# Editing a nanobody against a DNA damage-inducible protein from Shewanella

The target is the Shewanella protein described as "DNA damage-inducible gene in SOS regulon, dependent on cyclic AMP and H-NS", or possibly one domain of it.

Target sequence: MAVITQFVVVRDGVEKMTFTSKKEADAYDKMLDIADSLIPFIDNAECGLDEATTEKLAFYFATHKDDLSSLLKGTSPNVATAPVKKAARKAAEND

Starting nanobody, numbered sequentially along the chain: QVQLQESGGGLVQPGGSLRLSCAASGSISGIISMGWYRQDPGKGRELVALINPYDMTIYAGSVKGRFTISRDNAKNTVYLEMSSLKPEDTAVYYCNAVKILEDGGQEQFWGQGTQVTVSS

All structures and outcomes here are computed rather than measured, with each effect drawn from a comparison of predicted interfaces.

## Round 1

Tyr54 to Ile in CDR2 comes with Gly104 to Asn and Gln106 to Lys in CDR3, and the modelled interface deteriorates sharply. In the starting design, Tyr54 rests against target Lys16 and hydrogen-bonds to Tyr28. The Gly104 backbone bonds to target Lys65, and the Gln106 side chain to the backbone of target Ala62, Thr63 and Lys65. The variant cannot be placed reliably, so no single edit can be blamed. The starting design remains the incumbent, the design on which the next edits are made.

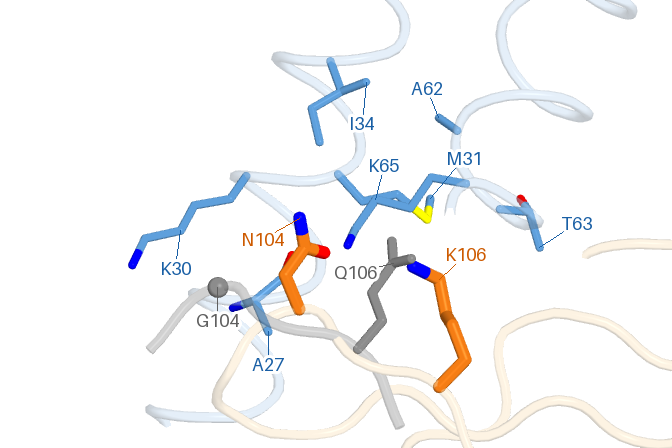
Gln106 to Lys and Gly104 to Asn near target Ala62, Thr63 and Lys65, with old side chains gray, new ones orange and target residues blue. Throughout, dashed lines are the polar contacts of just the one model drawn; a bond that most other predictions lack is treated as absent in the text.

## Round 2

Ser29 to Asn in CDR1, Thr57 to Trp in CDR2 and Gln106 to Trp leave predicted binding about level. Position 29 loses its hydrogen bond to target Glu24, while position 57 keeps its backbone bond to target Lys56. Trp106 still bonds to target Ala62 but trades its other hydrogen bonds for packing against target Lys30, Met31, Ile34, Thr63 and Lys65. The nanobody shifts, and gains and losses may cancel. The incumbent stays.

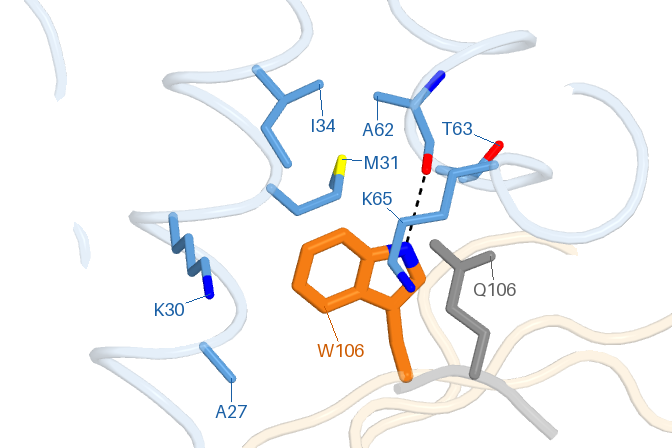
Gln106 to Trp beside target Lys30, Met31, Ile34 and Ala62.

## Round 3

Asn52 to Asp in CDR2 makes little difference to the modelled interface and is not kept. Both side chains lie against target Phe59, and their similar shape may matter more than their charge. Elsewhere, binder Ser29 gains a hydrogen bond to target Thr20.

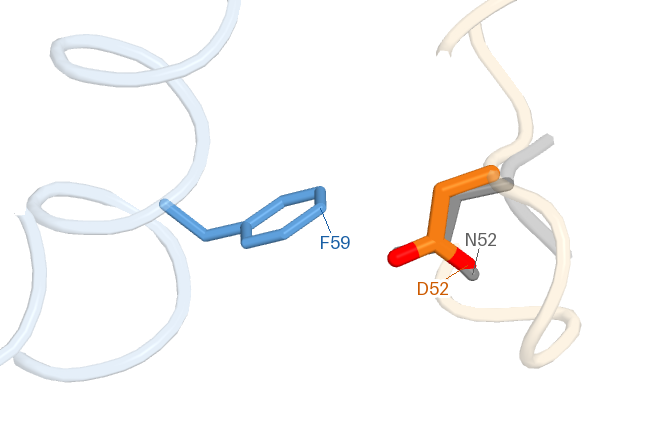
Asn52 to Asp beside target Phe59.

## Round 4

With Tyr54 to Glu, the nanobody is predicted to bind more tightly. Glutamate gives up the hydrogen bond to target Tyr28 but stays against Lys16, on a target strand, and forms a salt bridge with it. This charge pairing is the likely benefit, since the accompanying bond from binder Ser29 to target Thr20 also appears in round 3 without evident gain. Glu54 joins the incumbent.

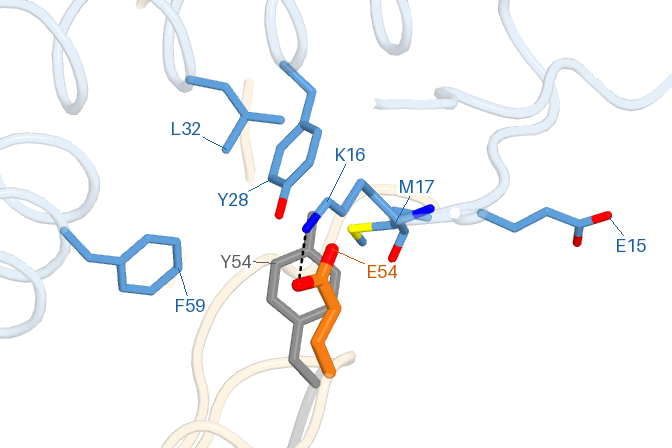
Tyr54 to Glu near target Lys16, Tyr28 and Phe59.

## Round 5

The modelled interface deteriorates with Ile100 to Thr in CDR3. Isoleucine covers Ala27, Tyr28 and Met31 on a target helix, which the smaller, polar threonine only grazes. Binder Gln106 also loses its bond to the target Thr63 backbone. Reduced hydrophobic packing probably explains the result, and Ile100 stays.

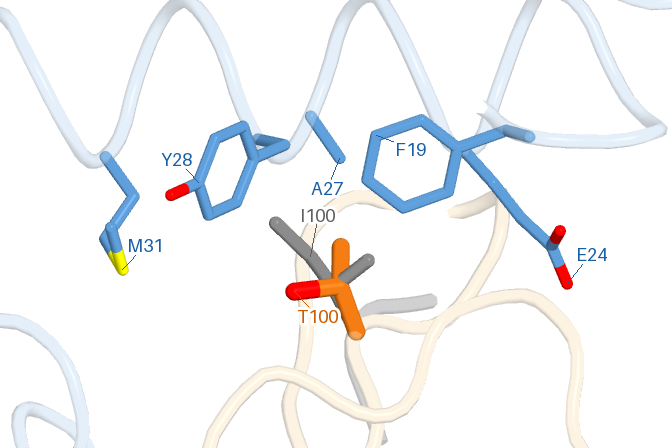
Ile100 to Thr facing target Ala27, Tyr28 and Met31.

## Round 6

Gly105 to Ser in CDR3 leaves predicted binding essentially unchanged. Either residue merely brushes target Lys65 and Asp66, so the added hydroxyl seems to find no partner. Binder Gln106 loses its bond to target Thr63 at no apparent cost. The edit is set aside.

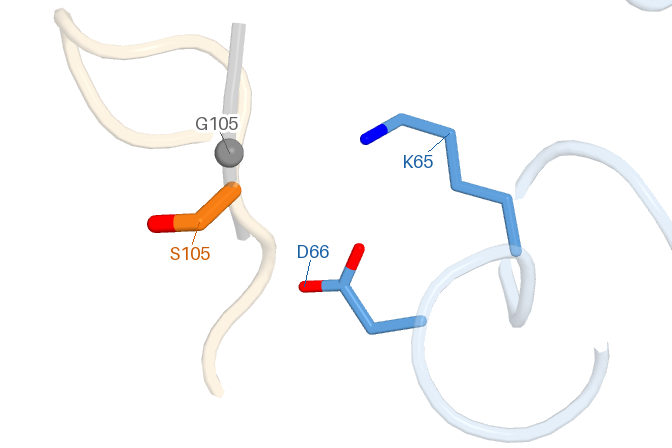
Gly105 to Ser near target Lys65 and Asp66.

## Round 7

Ile32 to His in CDR1 gives a design predicted to bind more weakly. The incumbent's isoleucine sits among target Met17, Tyr28, Met31 and Thr63. A flat, polar ring may suit these largely nonpolar surroundings poorly, although the variant's placement is too uncertain to show this. Ile32 is retained.

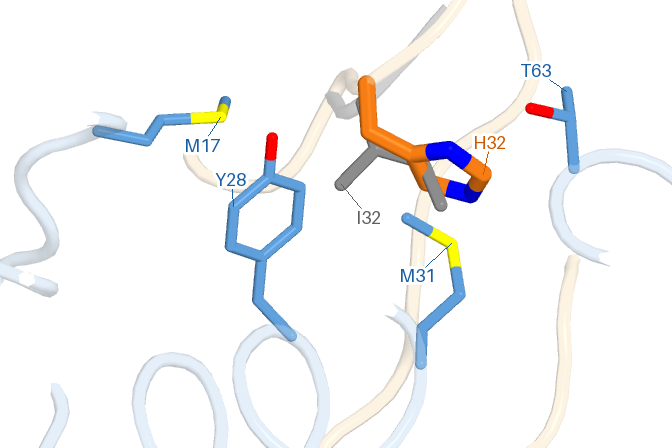
Ile32 to His among target Met17, Tyr28, Met31 and Thr63.

## Round 8

After Gly105 to Ala, the modelled interface holds steady. Alanine remains at the fringe of target Lys65 and Asp66, suggesting room for a small side chain but little use for one. Glycine stays.

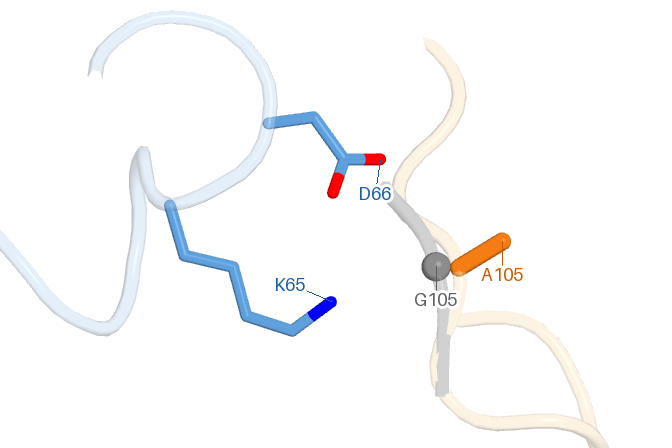
Gly105 to Ala near target Lys65 and Asp66.

## Round 9

Thr57 to Ser has no appreciable effect on predicted binding and is not carried forward. The hydrogen bond to target Lys56 comes from the binder's backbone, which plausibly explains why it persists with threonine, serine or tryptophan.

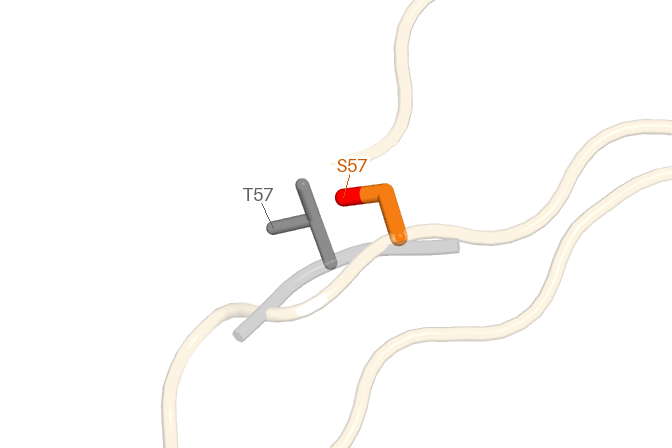
Thr57 to Ser, with no target residue close enough to be drawn.

## Round 10

Ile58 to Pro in CDR2 is combined with Asn96 to Asp and Ile100 to Arg in CDR3, and the design is predicted to bind far more weakly. In the incumbent, Ile58 leans on target Lys56 and Tyr60, Ile100 covers its helical patch, and Asn96 has no consistent target partner. Proline may distort the backbone, and arginine would bring charge to a nonpolar surface, but no dependable pose emerges to test either idea. All three edits are dropped.

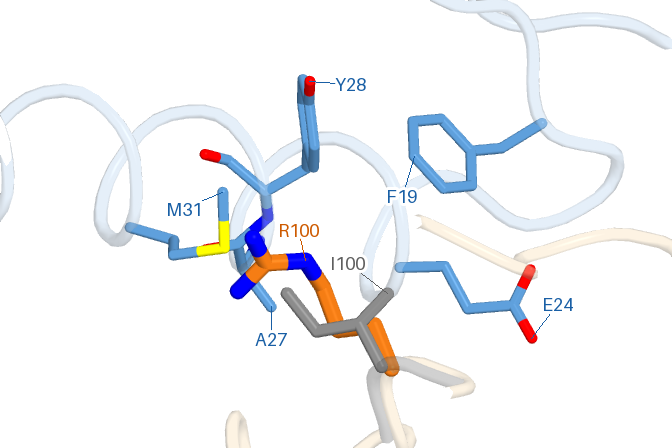
Ile100 to Arg, laid onto the earlier design's pose, near target Ala27, Tyr28 and Met31.

## Round 11

With Ile100 to Leu, Glu102 to His and Gln106 to Leu, all in CDR3, the modelled interface deteriorates. Leu100 reaches target Ala27 and Tyr28 but misses Met31. His102 stays against target Lys23 without glutamate's hydrogen bond to Ser21. Leu106 touches target Thr63 and Lys65, but its side chain cannot bond to their backbone. Any of these losses could contribute, and the incumbent stands.

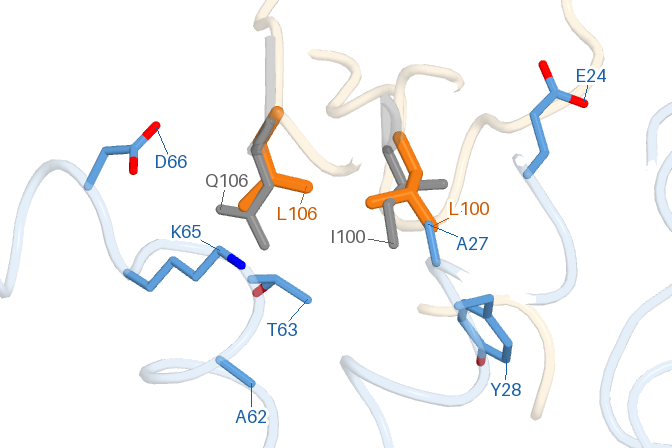
Gln106 to Leu and Ile100 to Leu near target Ala27, Tyr28, Thr63 and Lys65.

## Round 12

Glu102 to Tyr yields a nanobody predicted to bind more weakly. The ring lies against target Lys23 and Glu24, but the hydrogen bond to target Ser21 disappears. Packing apparently fails to replace that bond, or perhaps the negative charge beside the lysine. Glu102 remains.

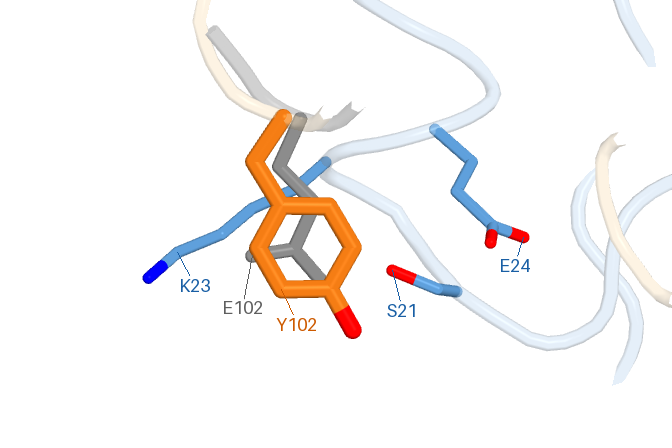
Glu102 to Tyr beside target Ser21, Lys23 and Glu24.

## Round 13

Asn52 to Ile comes with Gln106 to His and Gln108 to His in CDR3, and the modelled interface improves greatly. Ile52 extends the contact with target Phe59 to Tyr60, presenting hydrocarbon to both aromatic rings. His106 gives up glutamine's side-chain bonds to the target backbone, instead settling against target His64 and Asp66 and hydrogen-bonding to Asp67. His108 preserves its position's bond to target Asp67 and adds contact with Val79. Binder Pro53 also exchanges target Met17 for Tyr28 and Phe59.

Broader packing and histidines paired with an acid are plausible causes, but their shares cannot be separated. All three edits enter the incumbent.

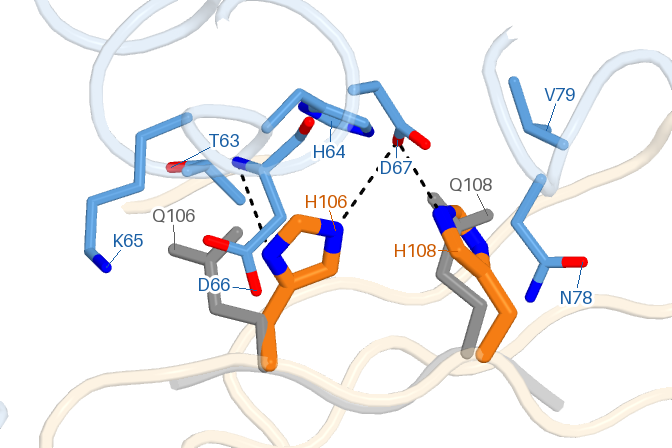
Gln106 to His and Gln108 to His near target His64, Asp66, Asp67 and Val79.

## Round 14

The design carrying Ser29 to Tyr is predicted to bind more weakly. Serine hydrogen-bonds to target Glu24 and to both the side chain and backbone of Thr20, whereas tyrosine only rests against Thr20. Its hydroxyl probably sits too far out to make those bonds. Binder Arg45 also loses contact with target Ala82. Ser29 stays.

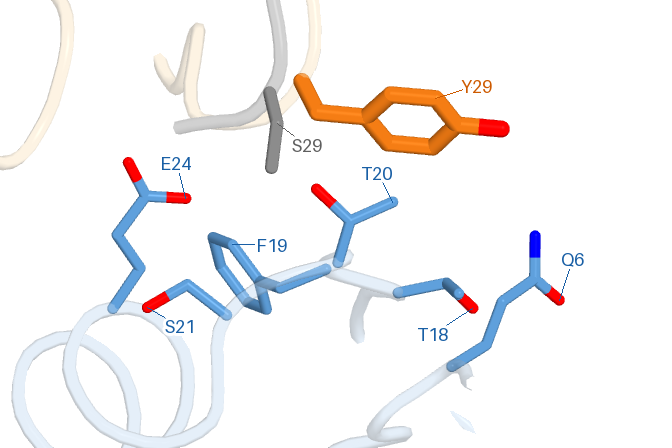
Ser29 to Tyr near target Thr20 and Glu24.

## Round 15

Ile100 to Thr is tried on the updated incumbent, and the modelled interface again deteriorates. Isoleucine now touches target Ala27 and Tyr28, while threonine reaches only Ala27. The repeat supports a need for nonpolar bulk here, and the edit is discarded.

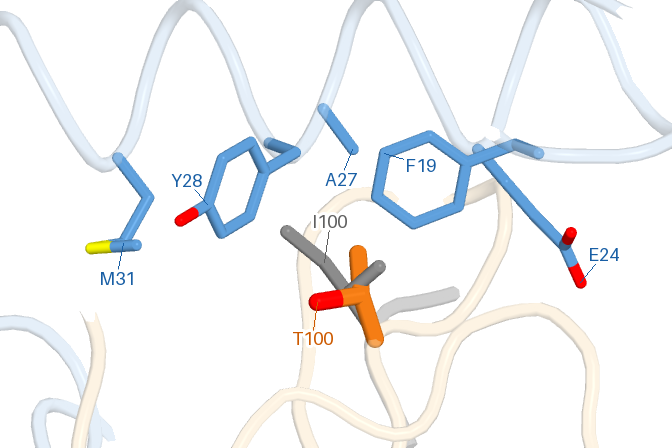
Ile100 to Thr beside target Ala27 and Tyr28.

## Round 16

Together, Ser29 to Tyr, Ile100 to Tyr and His108 to Tyr make the modelled interface deteriorate severely. Tyr29 swaps serine's hydrogen bonds for a bond to target Gln6 and lies along Thr18, Phe19 and Thr20. Tyr100 touches target Met31 in place of Tyr28, which binder Pro53 also leaves. Tyr108 keeps histidine's partners and adds target Asn78. Tyr29 is already unfavorable alone, but the contacts do not readily explain so large a decline. None is kept.

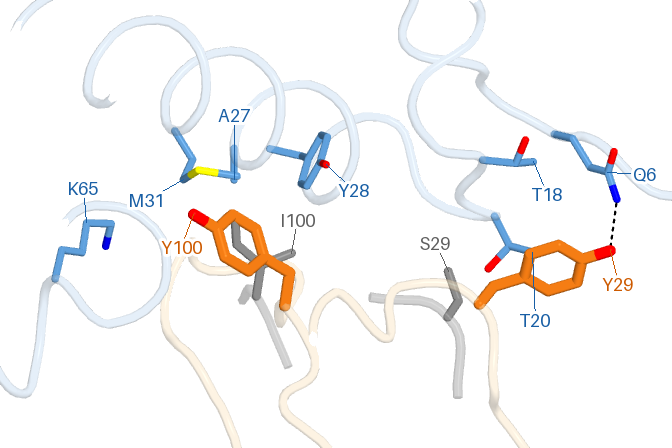
Ile100 to Tyr and Ser29 to Tyr near target Gln6, Thr20, Ala27 and Met31.

## Round 17

With Gly30 to Arg in CDR1, the nanobody is predicted to bind far more weakly. Glycine scarcely reaches target Phe19 and Glu24, while arginine contacts both and forms a salt bridge with Glu24. Binder Ser29 meanwhile loses its hold on target Thr20. Accommodating a long, charged side chain beside the phenylalanine may cost more than the bridge returns. The incumbent is unchanged.

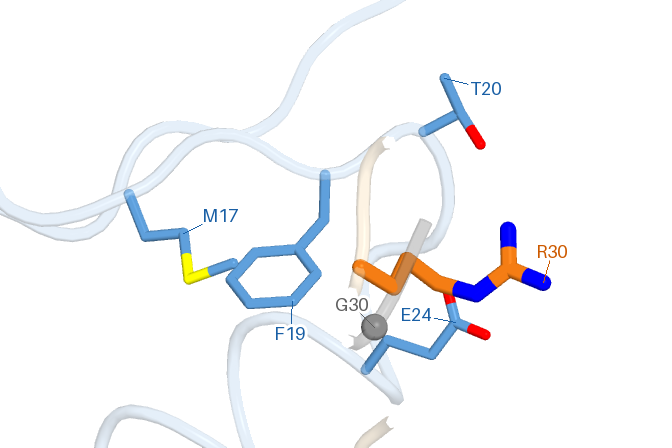
Gly30 to Arg near target Phe19, Thr20 and Glu24.

## Round 18

Gly30 to Leu improves the modelled interface and is kept. Leucine nestles against target Phe19, Glu24 and Tyr28, while binder Ile32, Val98 and His108 gain packing with target Met31, His64 and Asp67, respectively. Binder Ser29 loses target Thr20 here too, so that loss alone cannot explain arginine's result. The likelier difference is that a branched hydrocarbon suits the aromatic surroundings.

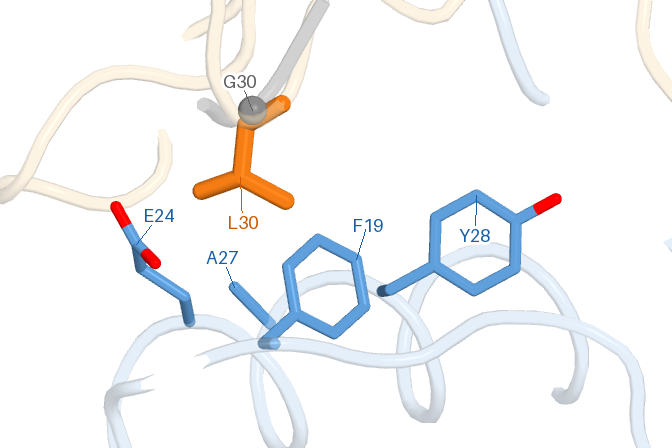
Gly30 to Leu among target Phe19, Glu24 and Tyr28.

## What the predictions favor

The best design carries Gly30 to Leu, Asn52 to Ile, Tyr54 to Glu, Gln106 to His and Gln108 to His. Its interface is modelled with confidence, and it is predicted to bind far more tightly than the starting nanobody.

Final sequence: QVQLQESGGGLVQPGGSLRLSCAASGSISLIISMGWYRQDPGKGRELVALIIPEDMTIYAGSVKGRFTISRDNAKNTVYLEMSSLKPEDTAVYYCNAVKILEDGGHEHFWGQGTQVTVSS

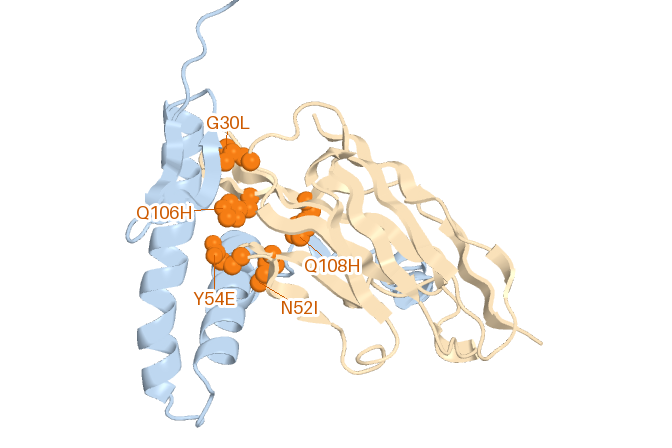
The final complex, with the target pale blue, the binder pale orange and side chains that differ from the start as orange spheres.

The predictions favor aliphatic side chains over the target's nonpolar surfaces. Binder Leu30, Ile32 and Ile100 together cover target Phe19, Ala27, Tyr28 and Met31, while binder Leu50, Ile52, Met56 and Ile58 cover target Phe59 and Tyr60.

Around these patches, they favor matched polar groups: an acid at binder position 54 for target Lys16, serine at 29 near target Glu24, and glutamate over tyrosine at 102. Histidines at binder positions 106 and 108 engage the target from Thr63 to Asp67, though they and Ile52 are supported only as a set. Positions 57 and 105 tolerate the small substitutions tried without benefit.

The predictions disfavor histidine at binder position 32, threonine at 100, tyrosine at 29 and arginine at 30. A new salt bridge or aromatic contact seems to help only when the whole side chain suits its surroundings.